The target was an NTF2-related export protein from Blastocladiales.

Target sequence: MPKEAIRTVIDLAAGAADSFVTSYFKFMDEQRASLRSLYKETSNISWNGTAYAGPAYREFYLSLPATKHVIDAYDAHPVLASATPDGNCCFQIIVHGTVKFANEKHARRFTSTFLLAPTPEQANLHYIANECLRFV

Starting nanobody binder, numbered sequentially: QVQLQESGGGLVQAGGSLRLSCKASGIKGEFAMTTWYRQAPGKERELVALIFKNGRTRTVDSVKGRFTISRDNVQNTVYLEMNNLKPEDTAVYYCNAISNYFIILYWGQGTQVTVSS

The two are predicted to dock like this:
């Protein structure tokens, strides 16, 4: 890709990460059911080593105790092979922080990765294609 | 429905100035990022300038020092001030915005800028 085209998708990834990370964990803590539309039949999630498809993962996280996330750092990179001339692409996002479950005394440290992809029927809307969470 | 509407394009002589506006409707509040792109005939769409929610900006080298992006949150409008315009700046200028939550992209319809020598 030309140098300026690569910079364009890198800047897009930064903006996408800012939007996604701040809202995702806020909703997970405060309005968890609102995340339903981000997970599709084709979404694949590894939650600390346990595999879920999108629908099963929605059921799983709804069953979890209330959470409080503190995000320490995040970063994003475009999947360059997915980039379009309009600046759309898939994004990889990595997040590091802690999560406190209401039934536990101490917060757990975690790292999560997300692959955000354009929705096939509505390319301006991204969904979670892949997610991997690991407690560390 | 969120809509972006560009305005302020037109015909101007080389060395002149224009101010483009990108006004958002159907949403209250800021976007995570707003970007001006341009597309000349027969060319790929390219980034010109962007502004993040926190106010940080970037402009591409070819227009650095000549173009300035800014935002008015009261008017829900992002501006591109274009000075010392050159014929190679001739293009359709589009604004793009990323939603303030999750990842939703919005595009305007474009506004034509033509710079004559």
């Amino acid at each position: 890709m030309p140098k300026e085209a690569i910079r364009t998708v890198i800047d897009l990834a930064a903006g996408a990460a800012d939007s996604f990370v701040t809202s995702y964990f806020k909703f997970m803590d405060e309005q968890r059911a609102s995340l339903r539309s981000l997970y599709k039949e084709t979404s694949n999630i590894s939650w600390n080593g346990t595999a879920y498809a999108g629908p099963a993962y929605r059921e799983f996280y709804l069953s979890l105790p209330a959470t409080k996330h503190v995000i320490d750092a995040y970063d994003a990179h475009p999947v360059l092979a997915s980039a379009t001339p309009d600046g759309n692409c898939c994004f990889q996002i990595i997040v590091h922080g802690t999560v406190k479950f209401a039934n536990e005394k101490h917060a757990r440290r975690f790292t999560s990765t997300f692959l955000l992809a354009p929705t096939p029927e509505q390319a301006n809307l991204h969904y979670i294609a892949n997610e991997c969470l690991r407690f560390v | 429905q969120v809509q972006l509407q560009e305005s302020g394009g037109g015909l101007v002589q080389a060395g002149g100035s224009l101010r483009l506006s990108c006004k958002a409707s159907g949403i209250k509040g800021e976007f995570a990022m707003t970007t001006w792109y341009r597309q000349a005939p027969g060319k790929e769409r390219e980034l010109v300038a962007l502004i993040f929610k926190n106010g940080r900006t970037r402009t591409v080298d070819s227009v650095k020092g000549r173009f300035t992006i800014s935002r008015d949150n009261v008017q829900n409008t992002v501006y591109l001030e274009m000075n010392n315009l050159k014929p190679e700046d001739t293009a359709v200028y589009y604004c793009n915005a990323i939603s303030n939550y999750f990842i939703i992209l919005y595009w305007g319809q474009g506004t034509q800028v033509t710079v004559s020598s």

All structures were computer models, and the effects on binding were predicted from them rather than measured.

## Design 1

Changing I to Y at position 98, in the binder's CDR3 loop, was predicted to make little difference to binding. Isoleucine touched target L12 and A16, whereas tyrosine touched G15 and A16. Binder N100 and Y101 lost backbone hydrogen bonds to target S19, at no apparent net cost. The starting sequence remained the baseline.

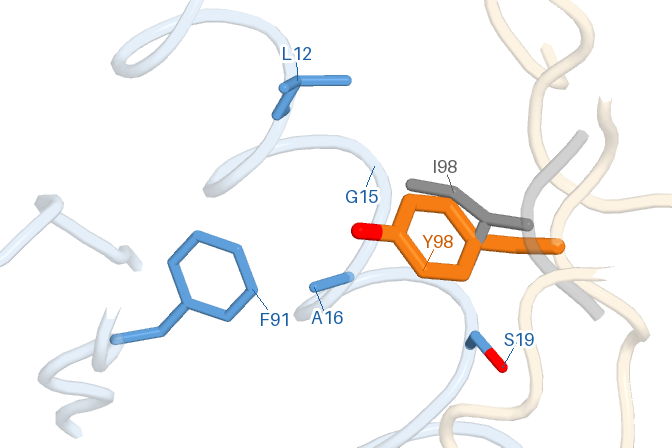
I to Y at position 98 near target L12, G15 and A16, with the old side chain gray, the new one orange and target residues blue. Throughout, dashed lines are the polar contacts of just the one model drawn; the description keeps to bonds found in a majority of the models.

## Design 2

Bearing R to H at position 58 and F to P at position 102, the binder was predicted to bind far less strongly. In the baseline, its R58 formed a salt bridge with target D11, and its F102 nestled against target F27, L35 and L38. The variant could not be placed reliably, so neither change could be singled out. Both were dropped.

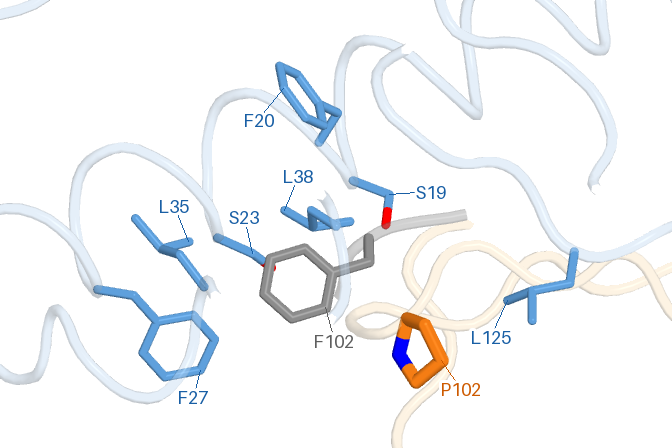
F to P at position 102, with target F27, L35 and L38.

## Design 3

F to I at position 52, Y to L at position 101 and I to M at position 104 greatly weakened predicted binding. The original residues touched target A14 and G15, S23 and F27, and L125, respectively. Removing aromatic rings may have hurt, but no dependable structure emerged. The baseline stood.

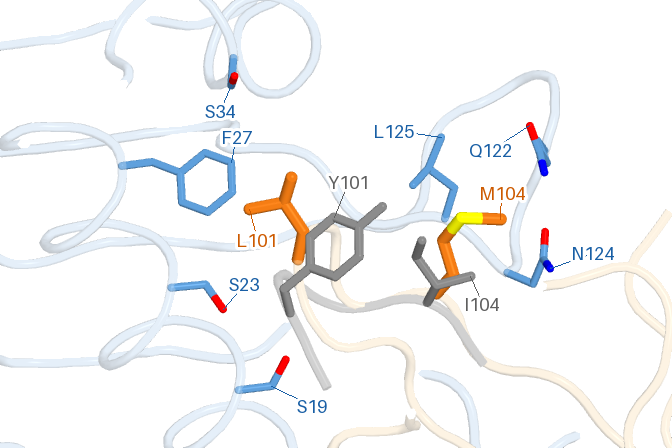
Y to L at position 101 and I to M at position 104, with target S23, F27 and L125.

## Design 4

Changing I to V at position 103 was expected to tighten binding. Valine kept the contacts with target A16, F20 and H126, including a backbone-to-backbone hydrogen bond with H126, but no longer reached F91 or L116. The shorter branched side chain perhaps fitted this largely hydrophobic site more comfortably. This became the baseline.

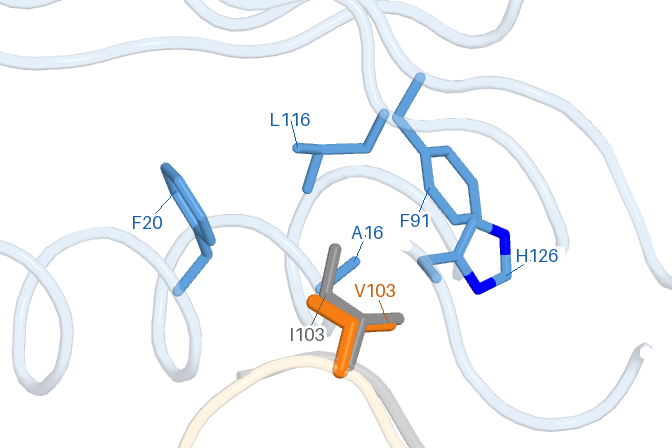
I to V at position 103, with target A16, F20 and H126.

## Design 5

With V to P at position 103, the binder was predicted to hold the target far less strongly. Proline still touched target A16 and F20 but lost the hydrogen bond to H126, while binder Y101 lost its bond to target S19. Proline's rigid ring probably constrained the loop unfavorably. Valine stayed.

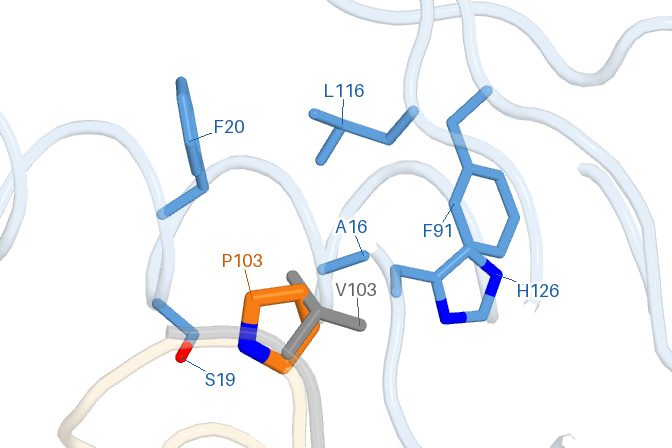
V to P at position 103, with target A16, F20 and H126.

## Design 6

In CDR3, F to S at position 102, V to Q at position 103 and I to H at position 104 sharply weakened computed binding. No trustworthy arrangement was found. Polar side chains plausibly suited target F20, F27, L38 and L125 less well than the hydrophobic ones that had covered them. None was kept.

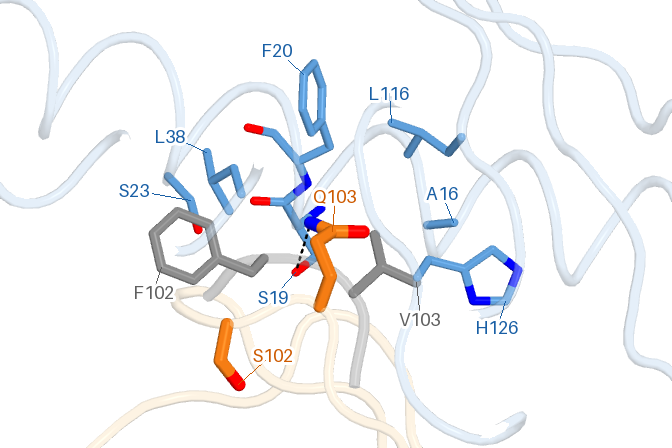
F to S at position 102 and V to Q at position 103, with target F20, S23 and L38.

## Design 7

Changing F to I at position 102 was expected to weaken binding. Isoleucine retained only target L38, losing S23, F27 and L35 and the backbone hydrogen bonds to S19 and S23. Hydrophobicity alone seemed insufficient without the ring's reach and shape. The baseline kept phenylalanine.

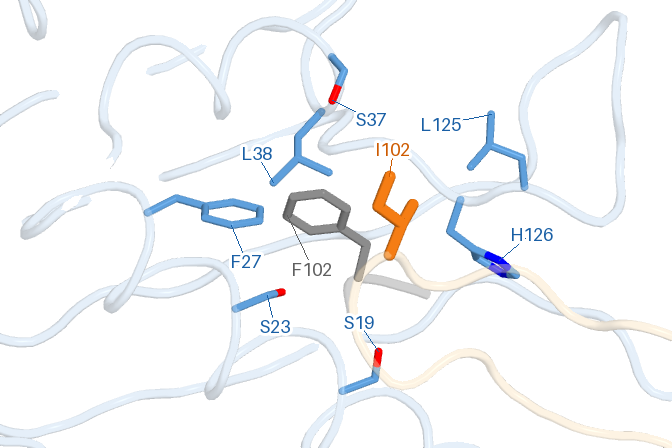
F to I at position 102, with target S23, F27 and L38.

## Design 8

Bearing F to Y at position 52, I to T at position 104 and L to W at position 105, the binder was predicted to bind more strongly. Tyrosine added a hydrogen bond to target D11. Tryptophan reached target L12, F91 and H126 while preserving backbone bonding to N124, and threonine only grazed target N124 and L125. Either aromatic change could have supplied the gain, but neither was tested alone. All three entered the baseline.

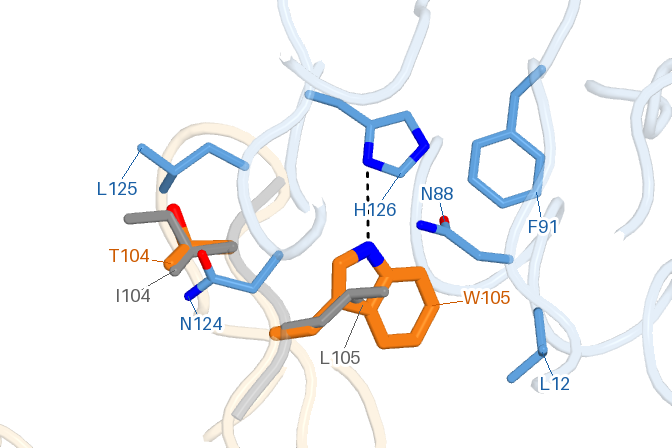
I to T at position 104 and L to W at position 105, with target L12, F91 and L125.

## Design 9

Y to L at position 52, S to L at position 99 and V to P at position 103 greatly weakened modelled binding. Binder L52 lacked the hydrogen bond to target D11, and binder Y101 lost its bond to target S19. Proline kept the backbone link to target H126 this time, so that link alone was apparently insufficient. The baseline was unchanged.

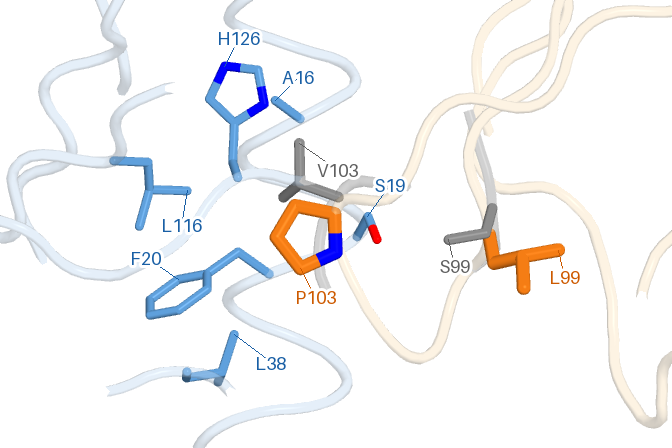
S to L at position 99 and V to P at position 103, with target S19, F20 and H126.

## Design 10

Changing E to T at position 30 and M to A at position 33 was expected to make binding far weaker. Binder E30 had no consistent partner, whereas M33 lay against the target helix at D11, L12 and G15. Shortening methionine was the likelier cause, though the variant gave no reliable structure. Both changes were discarded.

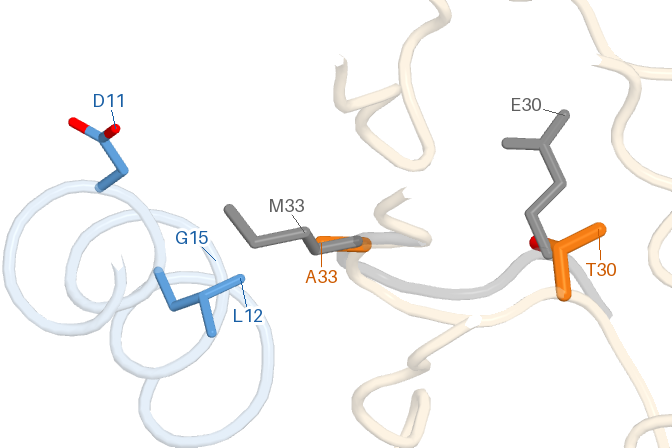
E to T at position 30 and M to A at position 33, with target D11, L12 and G15.

## Design 11

With S to G at position 99 and Y to R at position 101, the binder was predicted to bind more tightly. Both positions kept backbone hydrogen bonds to target S19, and arginine rested against target F27 instead of S23. Binder F102 gained backbone bonds to target S19 and F20, plus contact with Y24. Glycine's flexibility may have let the loop settle, although arginine's contribution was inseparable. Both were carried forward.

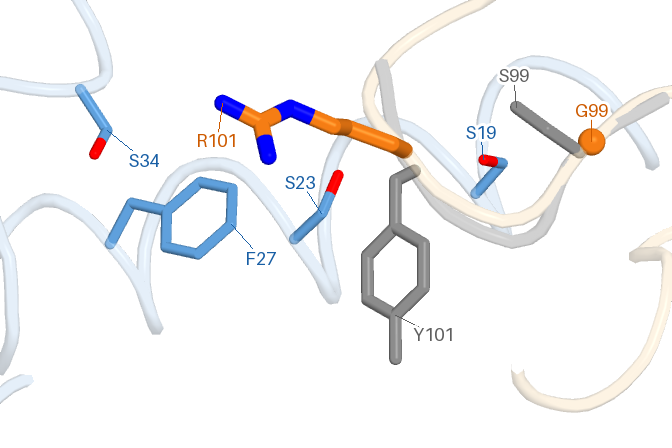
S to G at position 99 and Y to R at position 101, with target S19, S23 and F27.

## Design 12

M to I at position 33, F to V at position 102 and W to L at position 105 severely weakened predicted binding. Valine merely brushed the site phenylalanine had filled, leucine lost target L12, F91 and H126, and isoleucine traded target L12 for G15. Reduced hydrophobic burial was a likely explanation. The baseline stood.

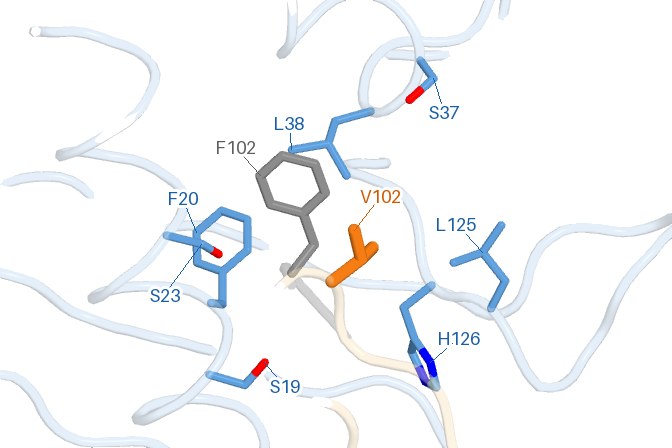
F to V at position 102, with target S19, S23 and L38.

## Design 13

Changing G to F at position 99 was expected to loosen binding. The backbone bond to target S19 survived, but the ring found no partner. Binder I98 shifted off target G15 and A16, and binder F102 lost its bond to target F20, suggesting that bulk here disturbed the loop. Glycine stayed.

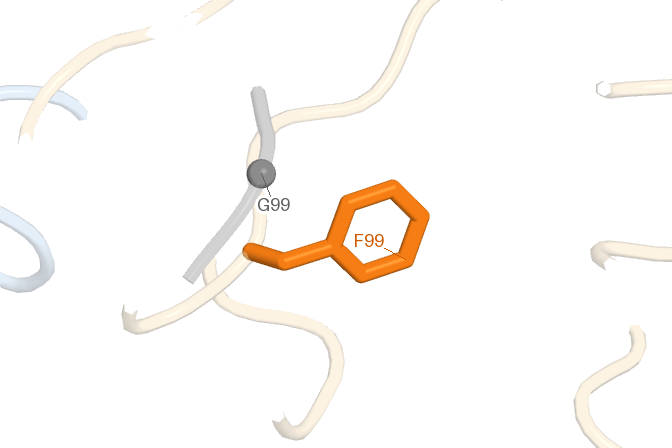
G to F at position 99, with no target residue close enough to draw.

## Design 14

Bearing Y to M at position 52, F to Y at position 102 and V to A at position 103, the binder was predicted to bind far less strongly. Methionine lost the hydrogen bond to target D11, and alanine fell short of target F20. Tyrosine kept most ring contacts but lost target Y24 and the backbone bonds to S19 and F20. Any of these could have contributed, and none of the changes was kept.

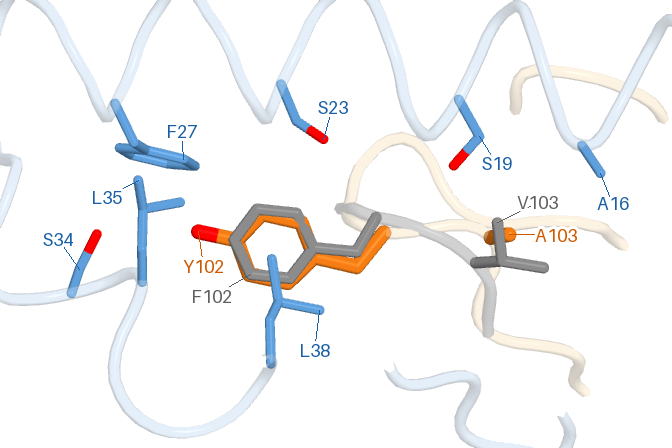
F to Y at position 102 and V to A at position 103, with target A16, F27 and L38.

## Design 15

In CDR3, I to F at position 98 and R to N at position 101 greatly weakened computed binding. Phenylalanine touched target L12 instead of G15 and A16, and asparagine kept target F27 but lost the backbone bond to S19. Binder F102 also lost its bond to target F20, suggesting a displaced loop. Both changes were dropped.

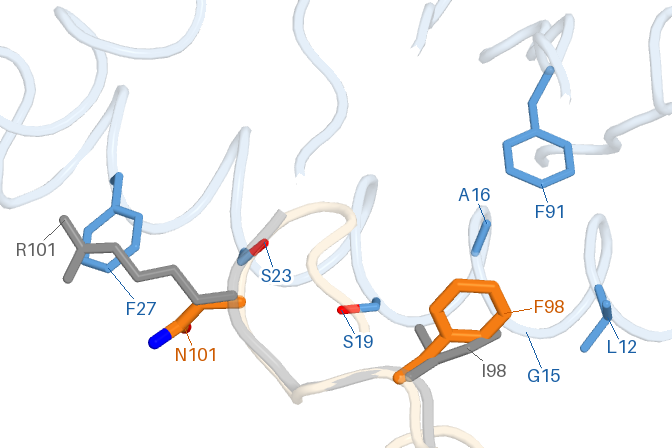
I to F at position 98 and R to N at position 101, with target L12, A16, S19 and F27.

## What the predictions favored

Design 11 was the best overall, with a confidently modelled interface and far stronger predicted binding than the start. It carried the new binder residues Y52, G99, R101, V103, T104 and W105.

Final sequence: QVQLQESGGGLVQAGGSLRLSCKASGIKGEFAMTTWYRQAPGKERELVALIYKNGRTRTVDSVKGRFTISRDNVQNTVYLEMNNLKPEDTAVYYCNAIGNRFVTWYWGQGTQVTVSS

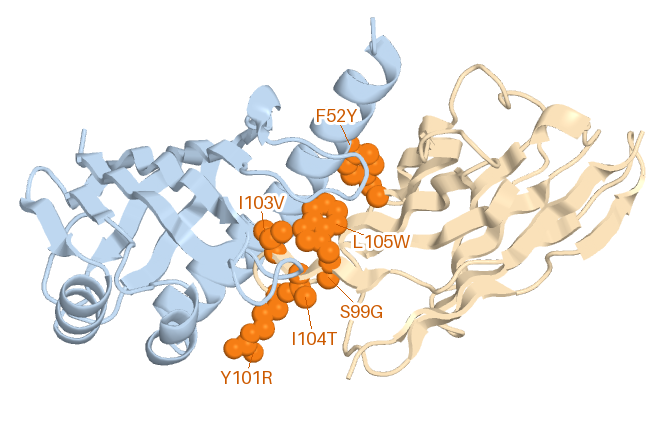
The final complex, with the target pale blue, the binder pale orange and changed side chains as orange spheres.

The predictions favored an interface carried by the binder's CDR3: phenylalanine at 102 against target F27, L35 and L38, compact valine at 103 against target A16 and F20, and backbone hydrogen bonds to target S19, S23, N124 and H126. Grouped changes gave less direct support for a broad aromatic at 105, a hydrogen-bonding tyrosine at 52 facing target D11, glycine at 99 paired with arginine at 101, and retaining binder M33 and R58.

They argued against proline at 103, an aliphatic replacement at 102 and bulk at 99. Combinations that made binder positions 102 to 104 polar, or put smaller residues at 102 and 105, were also best avoided.